Biochemist: The target is a DUF4258 domain-containing protein from Pseudomonadota.

Target sequence: MNITHHGELRQQQRGIPSAIVDLVLTYGSRVYDNQGGVTKYLDRRSRKAIERDKGREFVKRYSNQMNVYVVQSAIDGRVITCGHRHTRINRH

Starting nanobody, numbered sequentially along the chain: QVQLVESGGGLVQAEGSLRLSCLVSGDISSNDDLGWYRQAPGKQREFVARIDGGDGAYYADSVRGRFTISKDNSKKTLYLQMGSLQPEDTAVYYCRLDSSEFYWGQGTQVTVSS

Folding the sequences together gives this model.
Amino acid sequence: MNITHHGELRQQQRGIPSAIVDLVLTYGSRVYDNQGGVTKYLDRRSRKAIERDKGREFVKRYSNQMNVYVVQSAIDGRVITCGHRHTRINRH
Amino acid sequence: QVQLVESGGGLVQAEGSLRLSCLVSGDISSNDDLGWYRQAPGKQREFVARIDGGDGAYYADSVRGRFTISKDNSKKTLYLQMGSLQPEDTAVYYCRLDSSEFYWGQGTQVTVSS
Repeated sequence: MNITHHGELRQQQRGIPSAIVDLVLTYGSRVYDNQGGVTKYLDRRSRKAIERDKGREFVKRYSNQMNVYVVQSAIDGRVITCGHRHTRINRH
Repeated sequence: QVQLVESGGGLVQAEGSLRLSCLVSGDISSNDDLGWYRQAPGKQREFVARIDGGDGAYYADSVRGRFTISKDNSKKTLYLQMGSLQPEDTAVYYCRLDSSEFYWGQGTQVTVSS
């Protein structure tokens, strides 16, 4: 996982396990911004892919921890920050 | 495991046209995005165009109206049709697959002479 110092601090402050960040990076849908970042988050398509690969019980067990977003650099993919979602992320 | 190979670069006169191809080997998910980036000498690599799994196309302002991105899923090939080329379009053009990670091709040189 390529993560900046700021991204690492936000993960620690928000109590987001590294396994959940990895899940978002692997299965997340992407929203590209005009400031050199891409936001990843788990949606219904993501959860189906997770269920296919890891099973239904995995998704049920960790469902309440999956409402997470991760922001990466759009060029090199390093993690800039992460956090908990409160609203739907708009796709462009 | 994923490899991208660009082709179709070369020398072209201003106002000319060129079509770049990118052959993608390996597994591609319907959630993956494919795109083109370019890097001119002395400049940072910049976004040119992207096509998503739903065939939505997105372009940098500097190329909108002149370039067209497309793909052929059966051939696993991404295309960039470049028209009305200008000397400032001179760059190494890179194909990229956006999956869980970003996978880059080796690049193909495009040179537009005045």

Structural biologist: All the structures and binding effects we discuss are computed predictions, not laboratory measurements.

Biochemist: What do the nanobody mutations p.Asn31Tyr, p.Arg50Ala and p.Asp52Asn do?

Structural biologist: Predicted binding is stronger, so this becomes the parent sequence. In CDR1, Tyr31 keeps the backbone hydrogen bond to target Arg30 but trades Asn31's contact with target Arg45 for a helical patch, lying against Tyr27 and Ala49 and hydrogen-bonding to Arg52 and Asp53. A ring with a hydroxyl plausibly suits that partly polar surface. In CDR2, Ala50 still meets target Tyr32, now joined by framework Phe47, while Asn52 grazes target Arg45. No single mutation can take the credit.

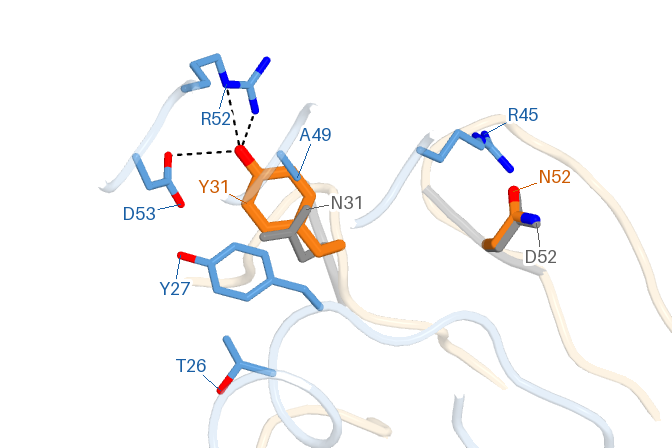
Overlaid poses show p.Asn31Tyr and p.Asp52Asn near target Tyr27, Arg45 and Arg52, with old side chains gray, new ones orange and target residues blue. Here and below, any dashes link polar atoms that lie close in one sampled model; some don't hold up in repeat predictions, and the text doesn't count them.

Biochemist: What about p.Asn52Glu, p.Gly54Gln and p.Tyr58Ile, all in CDR2?

Structural biologist: Predicted binding is much weaker, with no reliable pose. The parent's Tyr58 rests on target Tyr32, but positions 52 and 54 make little or no contact, so the cause is unclear.

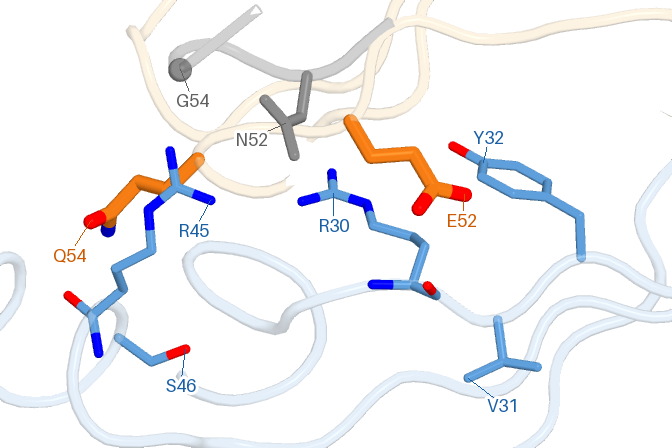
p.Asn52Glu and p.Gly54Gln are overlaid on the parent pose near target Tyr32 and Arg45.

Biochemist: And p.Tyr31Phe, p.Gly54Pro and p.Tyr58Leu?

Structural biologist: These greatly weaken predicted binding and leave the pose uncertain. Phenylalanine lacks the hydroxyl for hydrogen bonding to target Arg52 and Asp53, and proline may restrict the CDR2 backbone.

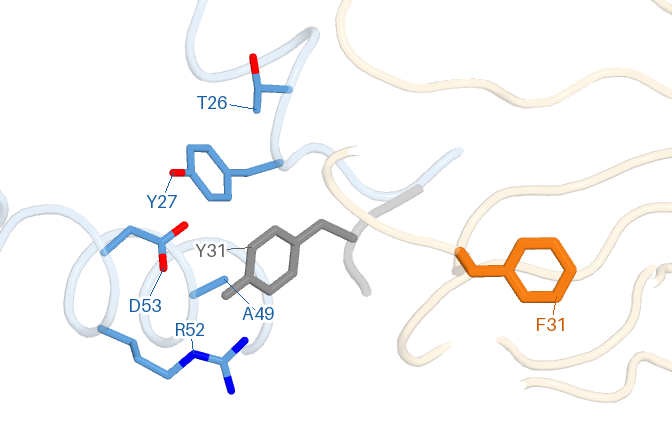
p.Tyr31Phe is overlaid on the parent pose near target Tyr27, Arg52 and Asp53.

Biochemist: How do p.Tyr58Val and p.Phe102Met fare?

Structural biologist: The pair gives stronger predicted binding and is carried forward. Val58 still touches target Tyr32, so that contact needs no ring. In CDR3, Met102 keeps Phe102's contacts with target Gln72 and Gly77 but leaves Ala74, against which binder Arg96 now packs. Flexible methionine may fit this strand and loop more easily, though its effect is not isolated.

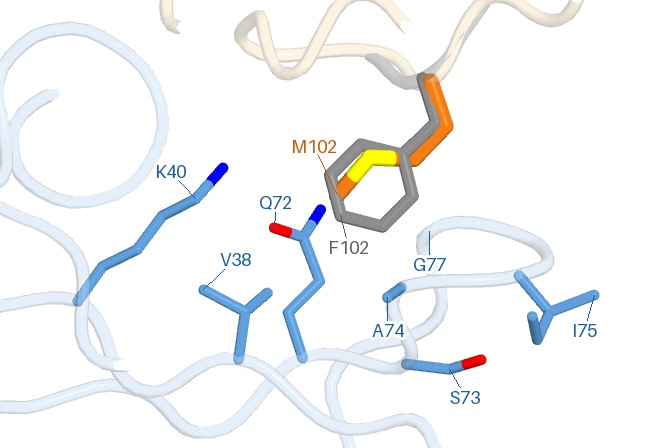
p.Phe102Met is shown with target Gln72, Ala74 and Gly77.

Biochemist: What follows from p.Ser99Arg and p.Ser100Asp?

Structural biologist: Much weaker predicted binding, without a dependable pose. These CDR3 serines only brush the target, around Leu25. Aspartate might be uncomfortable beside that nonpolar residue, but such light contacts settle little.

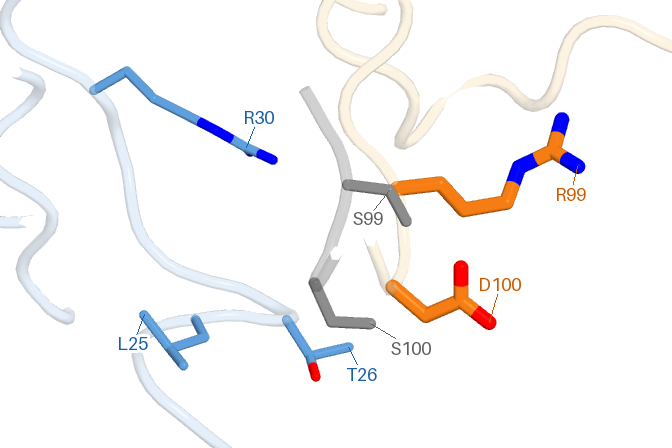
p.Ser99Arg and p.Ser100Asp are overlaid on the parent pose near target Leu25, Thr26 and Arg30.

Biochemist: Suppose we combine p.Tyr31Phe with p.Arg96Lys?

Structural biologist: Predicted binding becomes far weaker. Phe31 keeps Tyr31's contacts with target Tyr27, Ala49 and Arg30, adding Arg45 and Ser46. In CDR3, Lys96 retains the hydrogen bond to target Ala74's backbone but loses the packing there. Binder Asp98 and Met102 also lose some packing, while Asp33 gains a salt bridge to target Arg30. These modest shifts do not explain so large a drop.

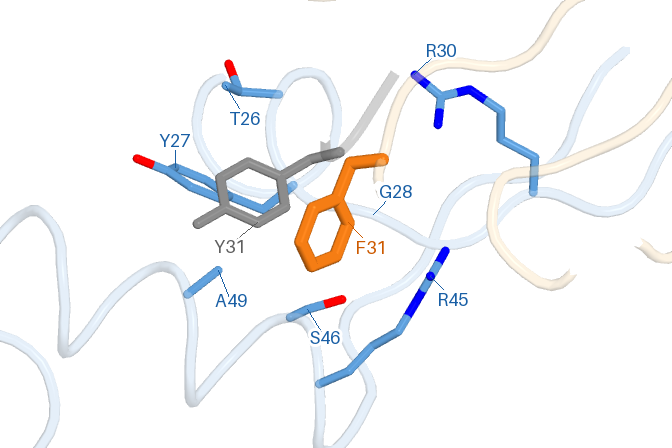
p.Tyr31Phe is shown with target Tyr27, Arg45, Ser46 and Ala49.

Biochemist: What happens with p.Arg96Ala and p.Asp98Gly?

Structural biologist: Binding is predicted to be far weaker, and no trustworthy pose emerges. The parent's Asp98, in CDR3, forms salt bridges with target Arg30 and Lys40. Glycine cannot pair with those positive charges, a plausible cause, although Ala96 also lacks the side chain that reaches target Ala74.

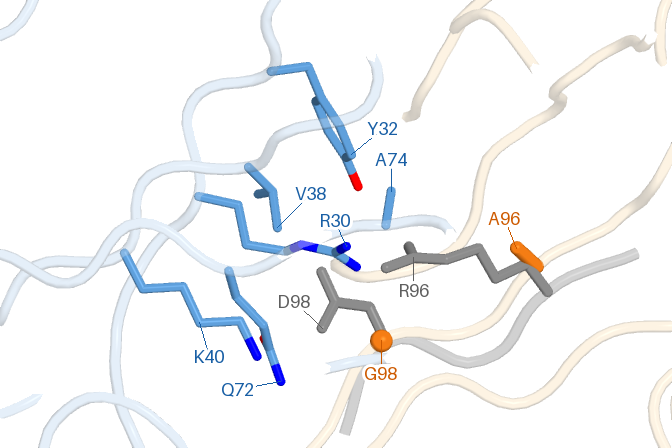
p.Arg96Ala and p.Asp98Gly are shown with target Arg30, Lys40 and Ala74.

Biochemist: And p.Tyr31Asp, p.Ser99Asp and p.Ser100Tyr?

Structural biologist: The predicted binding is much weaker and the placement unreliable. Asp31 would substitute a short, charged group for the ring covering target Tyr27 and Ala49. The serine replacements add charge and bulk near target Leu25 and may contribute.

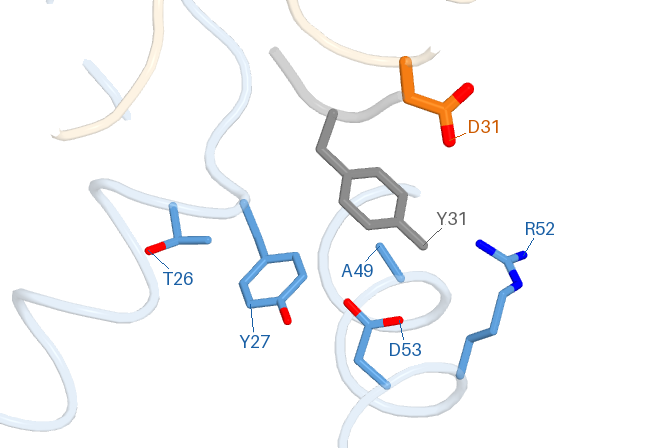
p.Tyr31Asp is overlaid on the parent pose near target Tyr27 and Ala49.

Biochemist: What do p.Asp33Asn, p.Arg96Ser and p.Asp98Thr give?

Structural biologist: Far weaker predicted binding, with no convincing pose. The parent's Asp33, in CDR1, packs and hydrogen-bonds with target Tyr32. Neutralizing both it and Asp98 probably suits the area around target Arg30 and Lys40 poorly, and Ser96 may be too short to reach target Ala74.

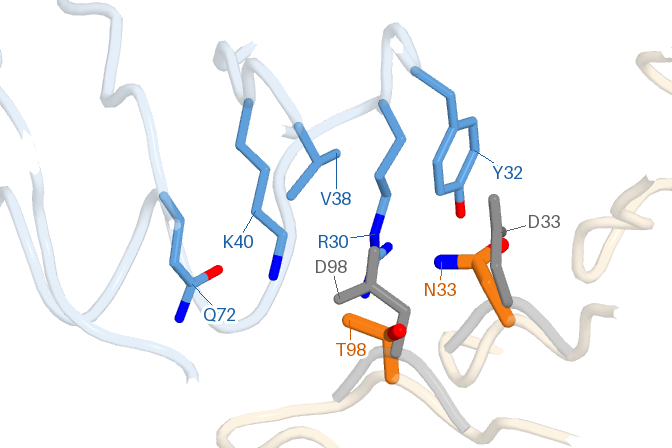
p.Asp33Asn and p.Asp98Thr are overlaid on the parent pose near target Arg30, Tyr32 and Lys40.

Biochemist: How about p.Tyr31Ala, p.Gly54Asn and p.Ser100Asp?

Structural biologist: Predicted binding weakens sharply, leaving the arrangement unresolved. Ala31 offers little surface to target Tyr27 and Ala49, which may matter most, since the parent's Gly54 and Ser100 make little or no contact.

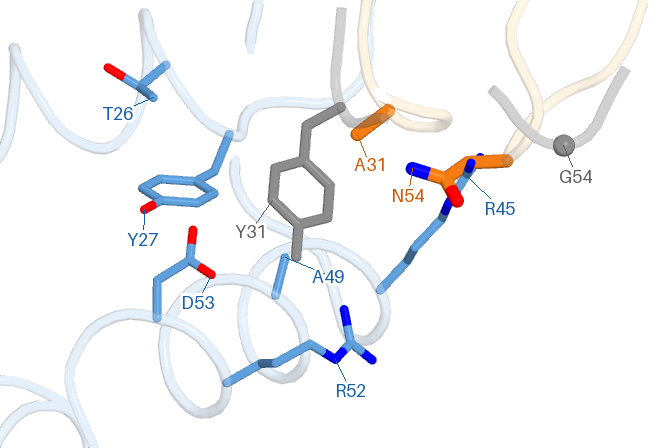
p.Tyr31Ala and p.Gly54Asn are overlaid on the parent pose near target Tyr27, Arg45 and Ala49.

Biochemist: Next, p.Tyr31Arg, p.Asp32Glu and p.Gly54Ala?

Structural biologist: Here predicted binding is weaker. Arg31 keeps the backbone bond to target Arg30, lies against Tyr27 and hydrogen-bonds to its backbone, but loses Ala49. A long side chain may replace the ring only in part. Binder Glu32 skims target Arg30 as the aspartate does, and Ala54 makes no lasting contact.

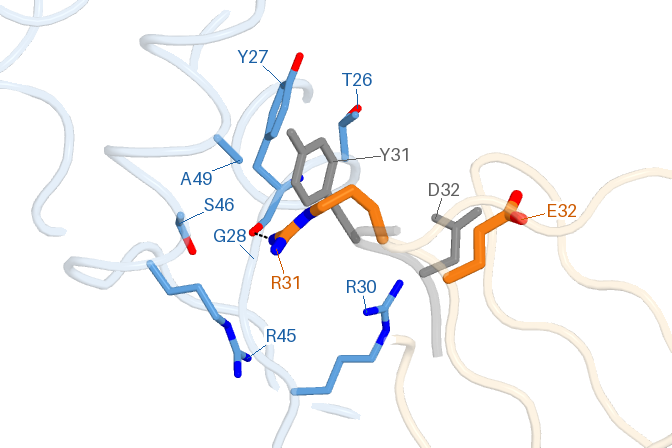
p.Tyr31Arg and p.Asp32Glu are shown with target Tyr27, Arg30 and Ala49.

Biochemist: What if p.Asp32Glu comes with p.Ala50Lys and p.Ser99Gly?

Structural biologist: That makes predicted binding much weaker, with no credible pose. Lys50 puts a long, charged chain where alanine meets target Tyr32, perhaps crowding it. The other two positions have only glancing contacts in the parent, though glycine could loosen CDR3.

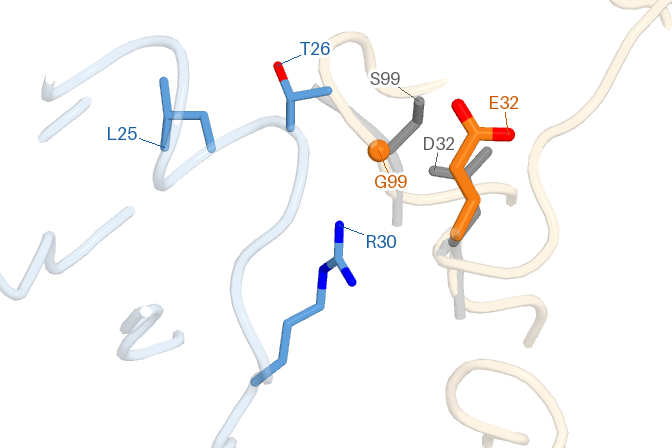
p.Asp32Glu and p.Ser99Gly are shown with target Leu25, Thr26 and Arg30.

Biochemist: And p.Tyr31Asp, p.Val58Phe and p.Asp98Tyr?

Structural biologist: Predicted binding is far weaker and the docking uncertain. The variant gives up both the ring against target Tyr27 and the carboxylate paired with target Arg30 and Lys40. Phe58 seems less suspect, since tyrosine occupies that position in earlier parents.

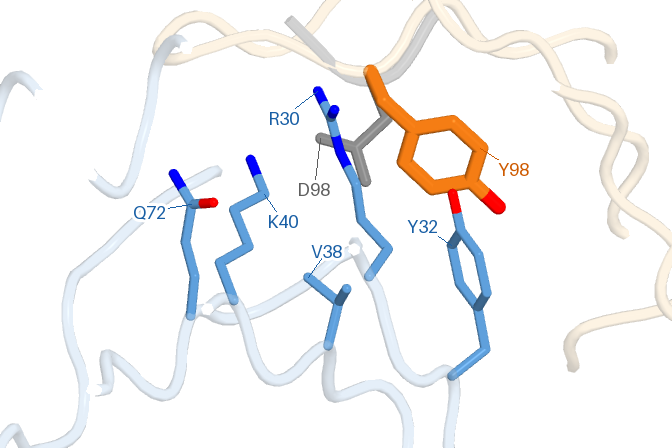
p.Asp98Tyr is overlaid on the parent pose near target Arg30 and Lys40.

Biochemist: What is the effect of p.Gly53Asp and p.Arg96Phe?

Structural biologist: Weaker predicted binding. Phe96 leaves target Ala74 for Tyr32, while binder Val58 loses Tyr32 and Met102 loses target Gln72 and Gly77. The ring may be displacing its neighbors. Binder position 53 has no persistent contact either way.

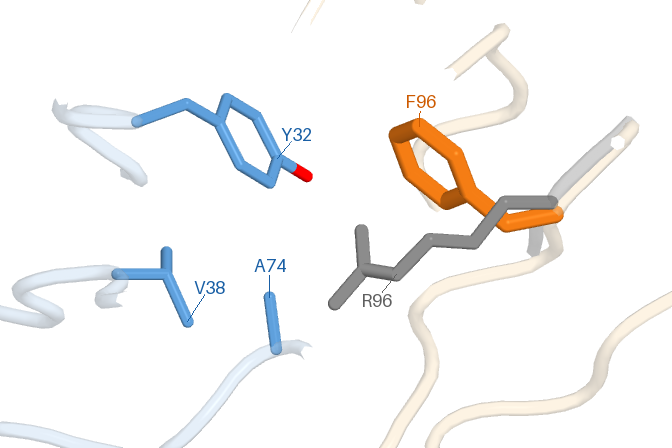
p.Arg96Phe is shown with target Tyr32, Val38 and Ala74.

Biochemist: And p.Arg96Tyr with p.Ser99Asp?

Structural biologist: Together they leave predicted binding much weaker and the pose in doubt. Tyr96 replaces the arginine contacting target Ala74 with another ring, so crowding is again possible, but Asp99, near target Leu25, could also be responsible.

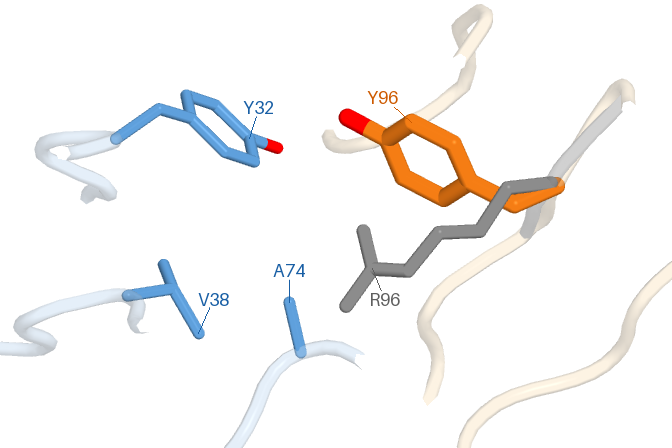
p.Arg96Tyr is overlaid on the parent pose near target Tyr32, Val38 and Ala74.

Biochemist: What about p.Ser29Phe, p.Arg96Leu and p.Ser99Arg?

Structural biologist: Predicted binding is stronger, making this the parent sequence. Neither Phe29, in CDR1, nor Leu96 holds a steady contact, so Arg96's bond to target Ala74 is dispensable here. Arg99 only brushes target Leu25, Thr26 and Arg30. Elsewhere, binder Ser30 gains a hydrogen bond to target Arg52, Tyr31 shifts from target Ala49 to Thr26, and Asp33 settles against target Arg30, while Met102 and Trp104 give up some contact. The benefit may come indirectly from loop shape. Arg99 is evidently acceptable in this setting, despite its earlier result alongside Asp100.

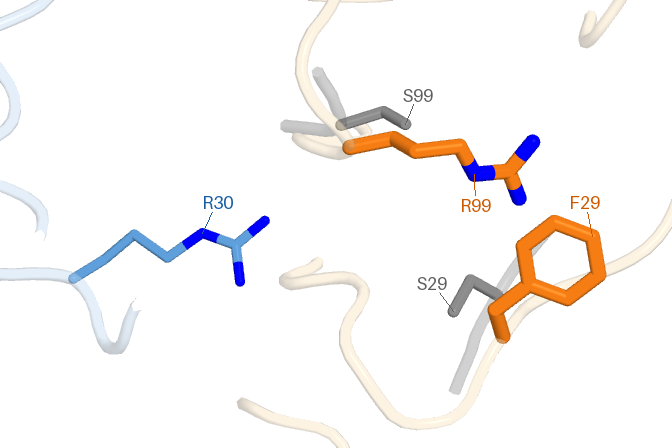
p.Ser29Phe and p.Ser99Arg are shown with target Arg30.

Biochemist: How do p.Ser30Gln, p.Tyr31Leu and p.Gly54Val compare?

Structural biologist: They make predicted binding far weaker, with no reliable placement. Gln30 may be too long to reproduce serine's bond to target Arg52, and Leu31 lacks the flat ring that meets target Thr26 and Tyr27. Val54 adds bulk where glycine grazes target Arg45.

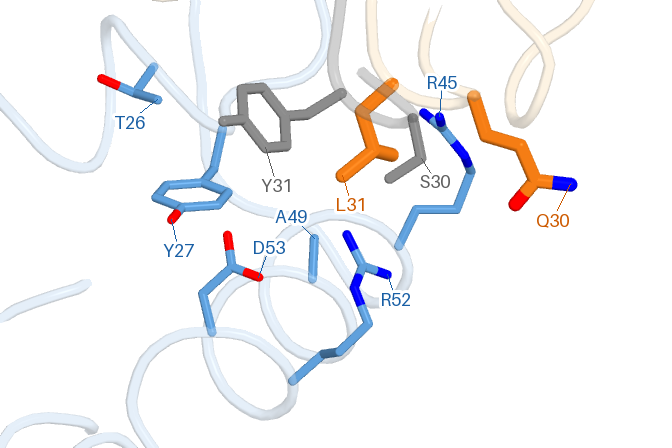
p.Ser30Gln and p.Tyr31Leu are overlaid on the parent pose near target Thr26, Tyr27 and Arg52.

Biochemist: And p.Ser30Arg, p.Asp98Ser and p.Ser100Tyr?

Structural biologist: Much weaker binding is predicted, and no pose is convincing. The new arginine could repel target Arg52, and Ser98 cannot form the salt bridges to target Arg30 and Lys40. Tyrosine may also crowd the spot where Ser100 now touches target Leu25 and makes a backbone hydrogen bond with Gln72.

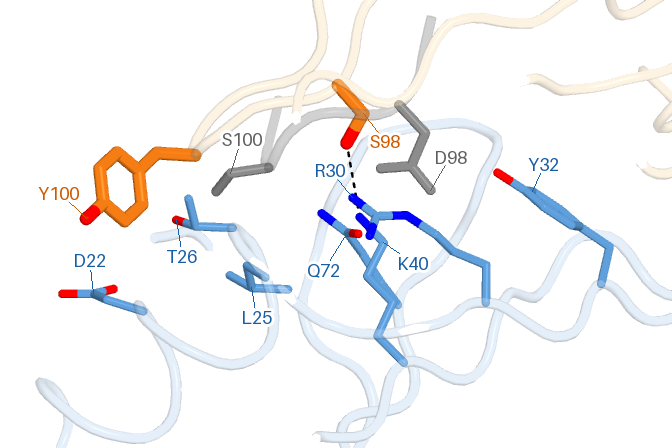
p.Asp98Ser and p.Ser100Tyr are shown with target Leu25, Arg30, Lys40 and Gln72.

Biochemist: What do p.Ser30Gln, p.Tyr31Phe and p.Asp33Val do?

Structural biologist: Predicted binding is far weaker. The pose shifts, and none of these positions keeps a steady contact. Valine can make neither Asp33's salt bridge to target Arg30 nor its hydrogen bond to target Tyr32, which may help dislodge CDR1 from Thr26, Tyr27 and Arg52 too.

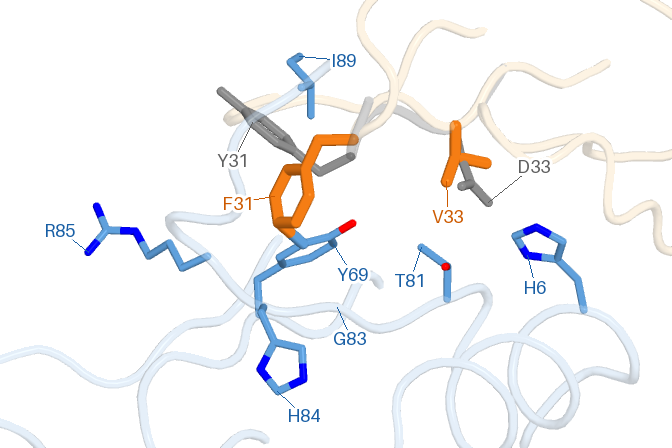
Overlaid poses show p.Tyr31Phe and p.Asp33Val with target His6, Tyr69, His84 and Arg85.

Biochemist: Which design comes out best overall?

Structural biologist: The parent sequence from step 16, with a confidently modelled interface and much stronger predicted binding than the start. It carries p.Ser29Phe, p.Asn31Tyr, p.Arg50Ala, p.Asp52Asn, p.Tyr58Val, p.Arg96Leu, p.Ser99Arg and p.Phe102Met.

Final sequence: QVQLVESGGGLVQAEGSLRLSCLVSGDIFSYDDLGWYRQAPGKQREFVAAINGGDGAVYADSVRGRFTISKDNSKKTLYLQMGSLQPEDTAVYYCLLDRSEMYWGQGTQVTVSS

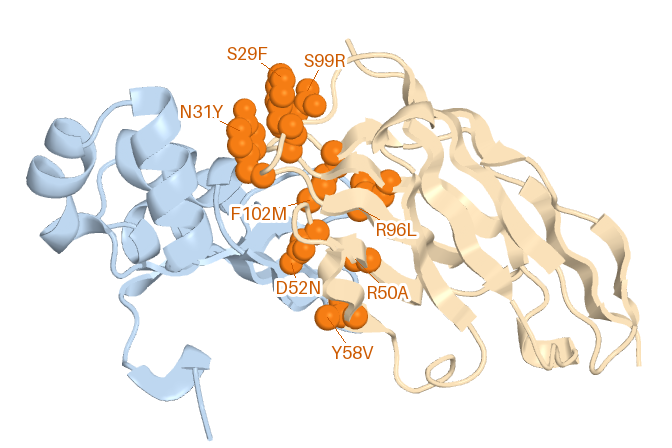
The final complex has the target pale blue, the binder pale orange and side chains differing from the start as orange spheres.

Biochemist: So what does this target want from a binder?

Structural biologist: The predictions favor acidic side chains facing its basic strand residues: binder Asp33 pairs with target Arg30 and hydrogen-bonds to Tyr32, while Asp98 pairs with target Arg30 and Lys40. Along the target's helices, they favor tyrosine at binder position 31, against Thr26 and Tyr27, and small polar Ser30, bonded to Arg52.

Binder Ala50 and Phe47 provide nonpolar contact with target Tyr32, and small Ser100 fits by target Leu25 and Gln72. The target's stretch from Gln72 to Ile75 takes largely hydrophobic packing from Met102 and the binder's framework Tyr37, Arg45 and Trp104.

The predictions argue against removing either aspartate, replacing Tyr31 or Gly54, enlarging Ser30 or Ser100, or putting lysine at 50 or a ring at 96, where leucine is accepted. Every step changes several residues, so these preferences remain inferences from combinations.